Substitutions in a nanobody against RNase HI

The target is RNase HI from Bacteroidota: MKGEICASSPPTGGVRGLFIDGSVNNHLKVGYGAALLLSENEYSLLNLKERIVIQKFVDTSSTKLELQTFIWAIEELVDSAQKVVIYTDSQNIIGLPGRRKTLEENDFHSKKGKLLNHHALYLEFFEVLDSIDCEFVKVKGHKVGRDKDFIDDIFSMVDRAARKAIRDLN

The starting nanobody, numbered sequentially along its chain, is: QLQLVESGGGLVQAGGSLRLSCTASGSTLVMGWFRQGPGKEREFVASIRVSGGSTYYVDSVKGRFTISRDNAKNTLYLQMNSLKSEDTAVYYCAALVREGGDLEDHWGKGTRVTVSS

Predicted starting complex, target first:
């Protein structure tokens, strides 16, 4: 499985970038996933906010939403022939492929023998992951001066869109 | 409030050149040009990142148009060479800025370019 790299420039060579993030209201158990898919020639396009896609999820949590958002975004936006770099701040999503062997060996049970919460979503996550050619890039928010990259700014747009959707619940 | 002021538009013969300018009143993250031709939707032309200077162009202008920026003057340029009648449009300067924790698009009022055949 592909390793984590720091974002410094957009992908090239026909590789697309998928930005995903989510936000949840824990009291209402409602969350929103947000996604933006960009091709090579779109990374410096102005007016990107209008292209962010939003999906509501009910009866969810932070961990559940991260899985739901990944699955939804790939199925909604990415065809199976596309190579994609996935930008996320979720260490759980990035680390999940590395946990796959252990999860499968334990039949998705904890060390205490209980079936893991979200086991069906883990299964779906791995099915979706197997269906695409992807790499994960963890987005870091703390860069200064000329080290600040456009990837961080795009991710911030997606993050804010998810948080705005939560704020707009009435 | 960020102000974007375009200049340099005009009437030019096909095959000719024109240079557009856009001066920003404050800090920007990305600046660029969009255009809207008669009866058409506004379309992206070119952009430049302020940090690092990376540039992007729509395919129809590659090799003919050059975007650049003078950081000291906070001024964006579009050098348009080998102009064609289909380049006739109102050209809008645009900028992406950070405002109160959000990223917002800002637009100039536009400058008209007419390419005569």
């Amino acid at each position: 499985m592909k390793g984590e790299i720091c974002a410094s420039s957009p992908p090239t060579g026909g590789v697309r970038g998928l930005f995903i993030d989510g936000s949840v209201n824990n009291h209402l158990k409602v969350g929103y996933g947000a996604a933006l898919l960009l091709s090579e020639n779109e990374y410096s396009l102005l007016n990107l906010k209008e292209r962010i896609v939003i999906q509501k999820f009910v009866d969810t949590s932070s961990t559940k939403l991260e899985l739901q958002t990944f699955i939804w975004a790939i199925e909604e936006l990415v065809d199976s022939a596309q190579k994609v770099v996935i930008y996320t701040d979720s260490q759980n999503i990035i680390g999940l492929p590395g946990r796959r062997k252990t999860l499968e060996e334990n039949d998705f049970h904890s060390k205490k023998g209980k079936l893991l919460n979200h086991h069906a979503l883990y299964l779906e996550f791995f099915e979706v992951l197997d269906s695409i050619d992807c790499e994960f890039v963890k987005v870091k928010g703390h860069k200064v001066g000329r080290d600040k990259d456009f990837i961080d700014d795009i991710f911030s747009m997606v993050d804010r869109a998810a948080r705005k959707a939560i704020r707009d619940l009435n | 409030q960020l102000q974007l002021v375009e200049s340099g538009g005009g009437l030019v013969q096909a095959g000719g050149s024109l240079r557009l300018s856009c001066t920003a009143s404050g800090s920007t993250l990305v600046m660029g040009w969009f255009r809207q031709g008669p009866g058409k939707e506004r379309e992206f032309v070119a952009s430049i990142r302020v940090s690092g200077g990376s540039t992007y162009y729509v395919d129809s202008v590659k090799g003919r148009f050059t975007i650049s920026r003078d950081n000291a003057k906070n001024t964006l340029y579009l050098q348009m060479n080998s102009l064609k009648s289909e380049d006739t449009a109102v050209y809008y300067c645009a900028a992406l800025v950070r405002e109160g924790g959000d990223l917002e698009d800002h637009w100039g009022k536009g400058t008209r370019v007419t390419v005569s055949s």

All structures and binding changes described here are computed predictions, not measurements.

Round 1. The substitution E104Q is made to the binder, and the predicted outcome is a decline in binding. E104 forms a salt bridge with the target's K49, whereas the variant cannot be placed reliably on the target. Glutamine keeps the length but drops the negative charge, so that charge probably matters here. E104 stays.

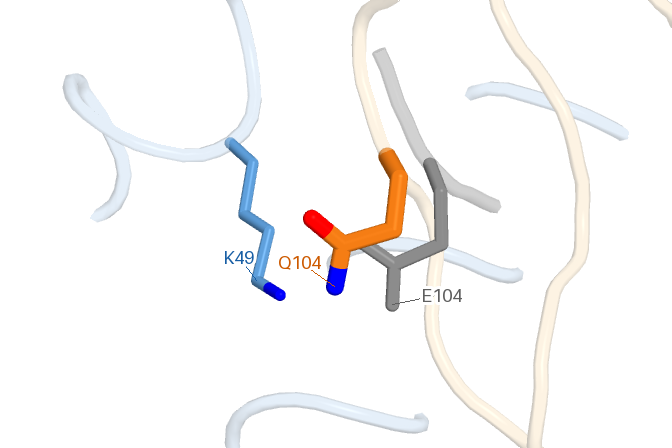
E104Q beside target K49, with the old side chain in gray, the new one in orange and the target in blue. The close-ups each come from a single predicted structure, whose polar contacts are dashed; a bond that most other predictions lack is treated as absent in the text.

Round 2. For Y56R, the prediction is a loss of affinity. Y56 rests against the target's Y43, and with arginine no dependable binding mode emerges. A flexible, charged side chain seems a poor replacement for an aromatic ring here. The parent sequence, meaning the best design so far, is unchanged.

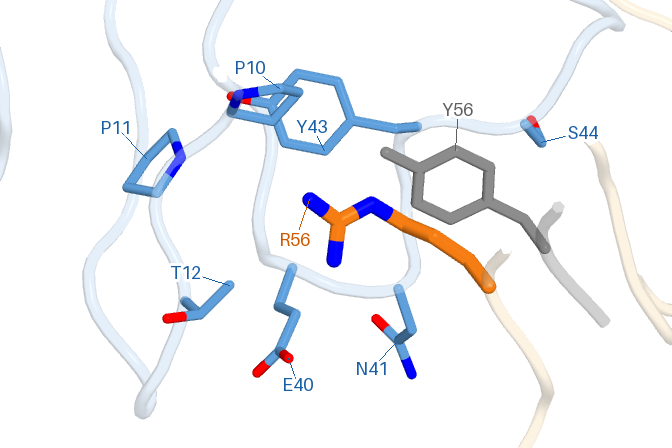
Y56R with target residues including P10, N41 and Y43.

Round 3. With L96Y, modelled binding weakens. L96 makes a hydrophobic contact with the target's M157, but the variant's position is uncertain. Tyrosine's rigid ring and polar hydroxyl may be hard to accommodate at this nonpolar spot, and the substitution is dropped.

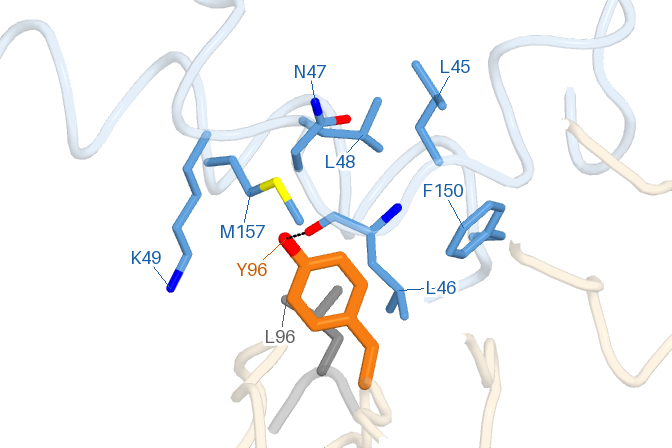
L96Y with target residues including L45, L46 and M157.

Round 4. Next comes S51T, and predicted binding holds. S51 only grazes the target's R146 and K148, and threonine makes no lasting contact. Its extra methyl group apparently finds nothing useful to do, so the parent sequence keeps serine.

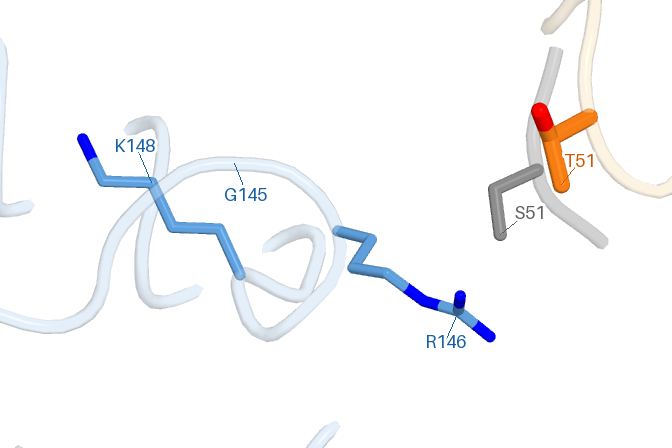
S51T near target G145, R146 and K148.

Round 5. The variant carrying Y56R and A94K is expected to bind less strongly than the parent sequence. Y56 and A94 lie against the target's Y43 and L46, respectively, and the new contacts cannot be assigned. A long, charged lysine plausibly suits a leucine neighbour poorly, but Y56R is already unfavorable alone, so the effect of A94K is unknown. Neither is kept.

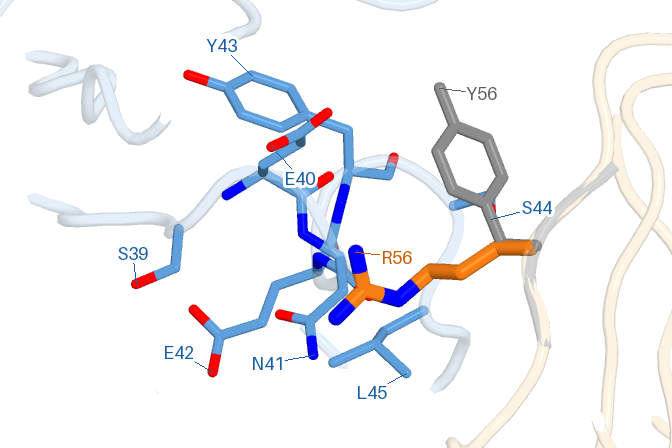
Y56R overlaid on the earlier design's pose, with target residues S39 through L45.

Round 6. The binder receives L96F, and the computed result is a decline in binding. Leucine's contact with target M157 gives way to an uncertain arrangement. Phenylalanine lacks tyrosine's hydroxyl yet also loses ground, which points to the ring's bulk or shape as the shared problem. L96 remains.

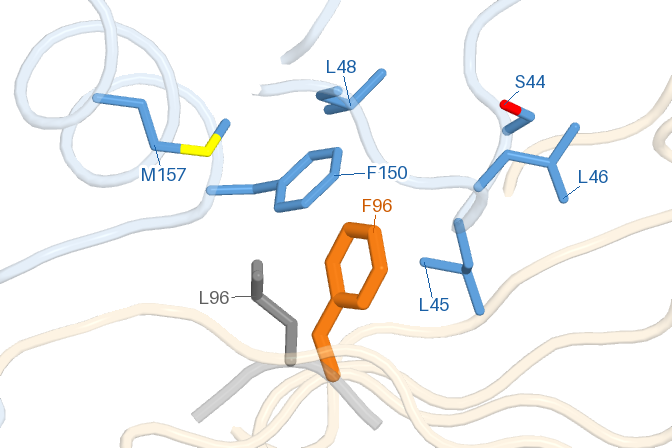
L96F with target residues including L45, L46, F150 and M157.

Round 7. For G101R with L103W, the prediction is a gain of affinity. Both positions keep their backbone hydrogen bonds, 101 to target R160 and 103 to target K49. Where L103 touches the target's D153 and M157, W103 lies against M157 and R160, whose side chains can suit a broad indole ring. R101, however, brings a positive charge near target R167. Elsewhere, binder V58 and D59 pick up contacts with target N41, although D59 also nears the like-charged target E40. Neither substitution can be credited alone, and both enter the parent sequence.

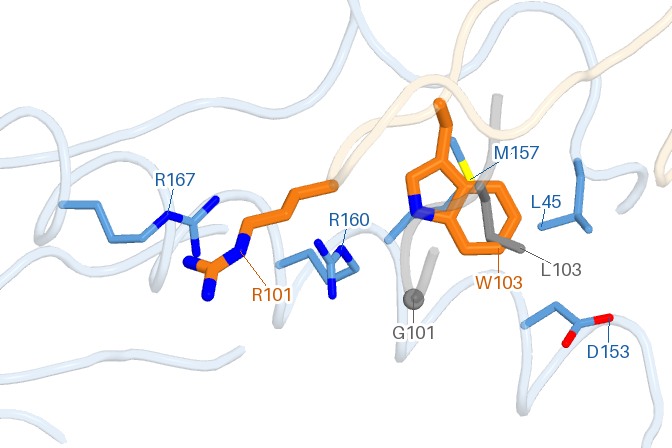
G101R and L103W with target L45, D153, M157, R160 and R167.

Round 8. With R101Y and D105H, predicted binding weakens sharply. In the parent sequence, R101's backbone hydrogen-bonds to target R160, and D105 bonds to the backbone of target N47. The variant has no trustworthy placement. Tyrosine would remove the like-charge pairing with target R167, but histidine may not reproduce aspartate's hydrogen bond. The two effects cannot be separated, and both substitutions are discarded.

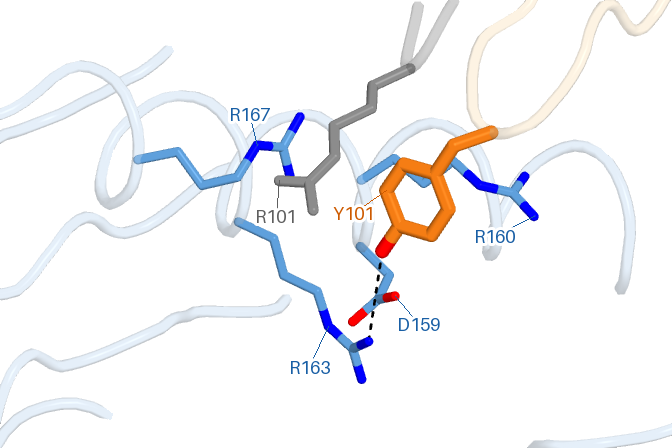
R101Y near target D159, R160, R163 and R167.

Round 9. The pair examined here is S47G and S54T, and modelled binding worsens greatly. S47 only brushes the target's S44, L46 and F150, as S54 does K148 and F150, and the variant's contacts are unresolved. Such light contacts do not explain so large a loss. Glycine might loosen the backbone, or threonine might crowd its surroundings. Both serines stay.

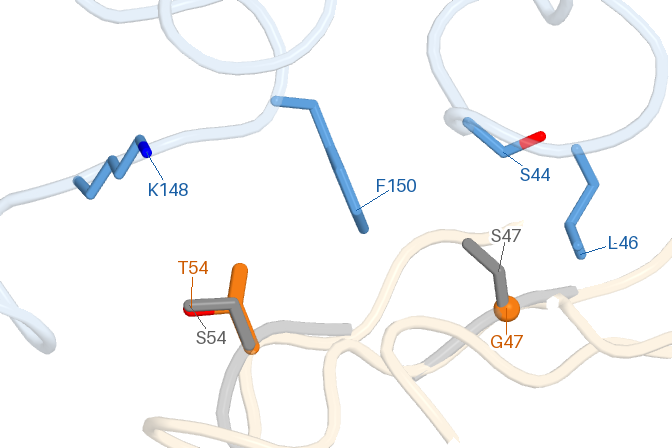
S47G and S54T overlaid on the earlier design's pose, with target S44, L46, K148 and F150.

Round 10. The R49L variant is predicted to bind far less strongly than the parent sequence. Binder R49 lies along target K148, hydrogen-bonds to its backbone and forms a salt bridge with target D153. Leucine can supply neither polar interaction, which probably explains why no convincing complex forms. R49 is retained.

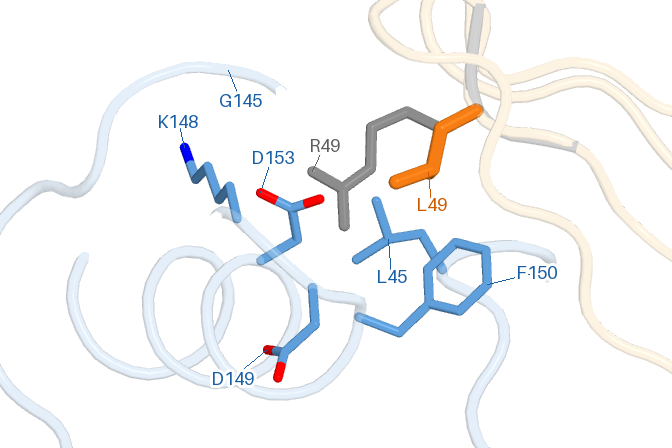
R49L overlaid on the earlier design's pose, with target residues including K148, F150 and D153.

Round 11. The substitution D102Y is introduced, and the expected outcome is a steep decline in binding. In the current parent sequence, D102 forms a salt bridge with target K49, while the variant's placement is unclear. Tyrosine removes the charge and adds bulk. As in round 1, an acidic partner for this lysine appears valuable, and D102 stays.

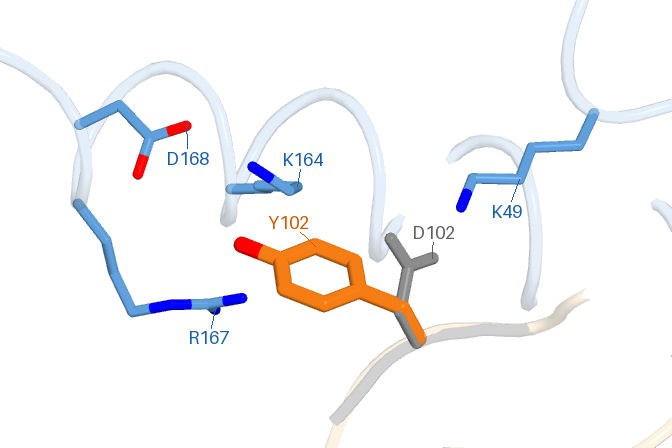
D102Y overlaid on the earlier design's pose, with target K49, K164, R167 and D168.

Round 12. For S47A, the computed outcome is a gain of affinity. Serine merely skims the target, whereas alanine settles against its S44 and F150. Losing the hydroxyl may let this small side chain sit more comfortably beside the phenyl ring. Glycine, tried within a pair in round 9, offers no such methyl group. Binder S51 and Y56 also gain hydrogen bonds to the backbones of target R146 and Y43, respectively, and binder L96 regains contact with target M157. S47A joins the parent sequence.

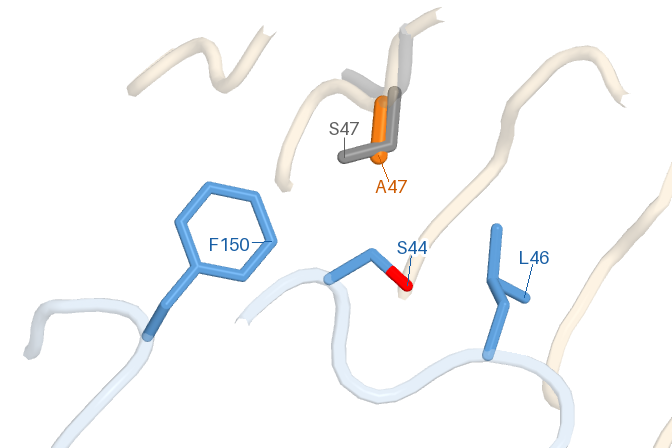
S47A with target S44, L46 and F150.

Round 13. With L96P, modelled binding falls markedly. L96 now contacts the target's L45 and M157, and the proline variant finds no well-defined fit. Proline restricts the backbone and removes its amide hydrogen, so it may distort the base of the binder's third binding loop. The substitution is rejected.

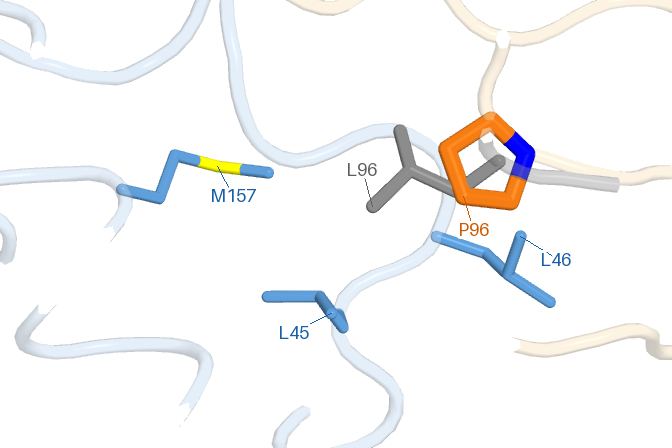
L96P overlaid on the earlier design's pose, with target L45, L46 and M157.

Round 14. This round concerns R49G, and predicted binding becomes much worse. Binder R49 now hydrogen-bonds to the target backbone at G145 and K148, rests against K148, D149 and F150, and pairs with D153. Glycine has no side chain for any of this, and the variant cannot be positioned with confidence. Together with R49L, this suggests that arginine's reach and polar tip both matter. R49 stays.

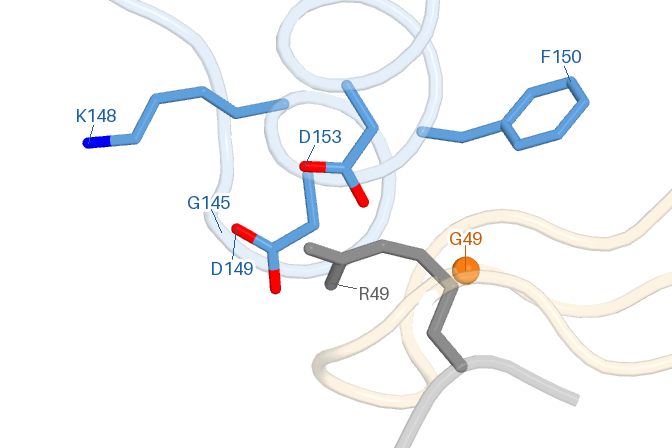
R49G with target G145, K148, D149, F150 and D153.

Round 15. The L96V variant is expected to bind more strongly than the parent sequence. Valine keeps the contact with target L45 and trades M157 for L46. Binder V30 shifts from target L46 to F150, while binder F44 and D105 gain packing against target N41 and L46, respectively. Binder F34 loses its packing against target N47, as does R101 against R167. Given the results with aromatic rings and proline, a compact aliphatic side chain on an undistorted backbone seems to fit best. L96V is kept.

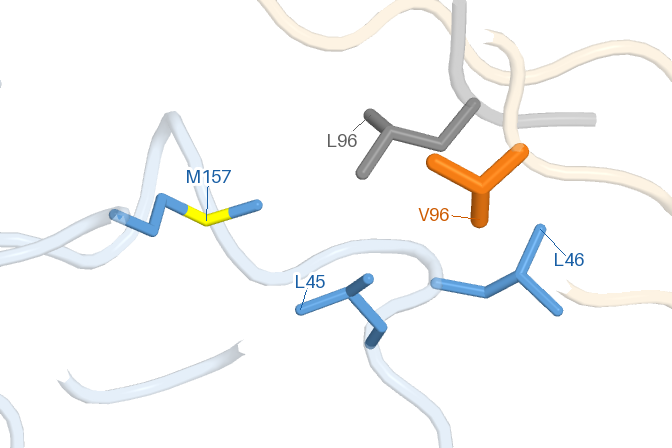
L96V with target L45, L46 and M157.

The best design overall carries S47A, L96V, G101R and L103W. It is predicted to bind far better than the start, with a confidently modelled interface: QLQLVESGGGLVQAGGSLRLSCTASGSTLVMGWFRQGPGKEREFVAAIRVSGGSTYYVDSVKGRFTISRDNAKNTLYLQMNSLKSEDTAVYYCAAVVREGRDWEDHWGKGTRVTVSS

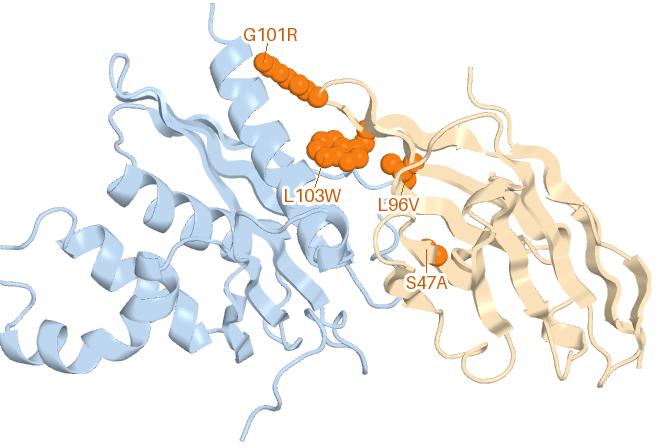
The whole final complex, with the target in pale blue, the binder in pale orange and the side chains that differ from the start as orange spheres.

Against this target, the predictions favor small nonpolar side chains around its L45, L46 and F150, supplied by binder V30, A47, A94 and V96. Aromatic rings find room elsewhere: binder Y56 against target P10, N41, Y43 and F150, and binder W103 against target S156, M157 and R160, although W103's benefit is seen only together with R101.

The favored polar anchors are arginine at binder position 49, for target D153 and the nearby backbone, and acidic residues at 102 and 104, each of which pairs with target K49 at some stage. Binder D105 holds the backbone of target N47, but is never tested alone. The predictions argue against removing these charges, replacing Y56 with arginine, placing an aromatic ring or proline at 96, or combining S47G with S54T.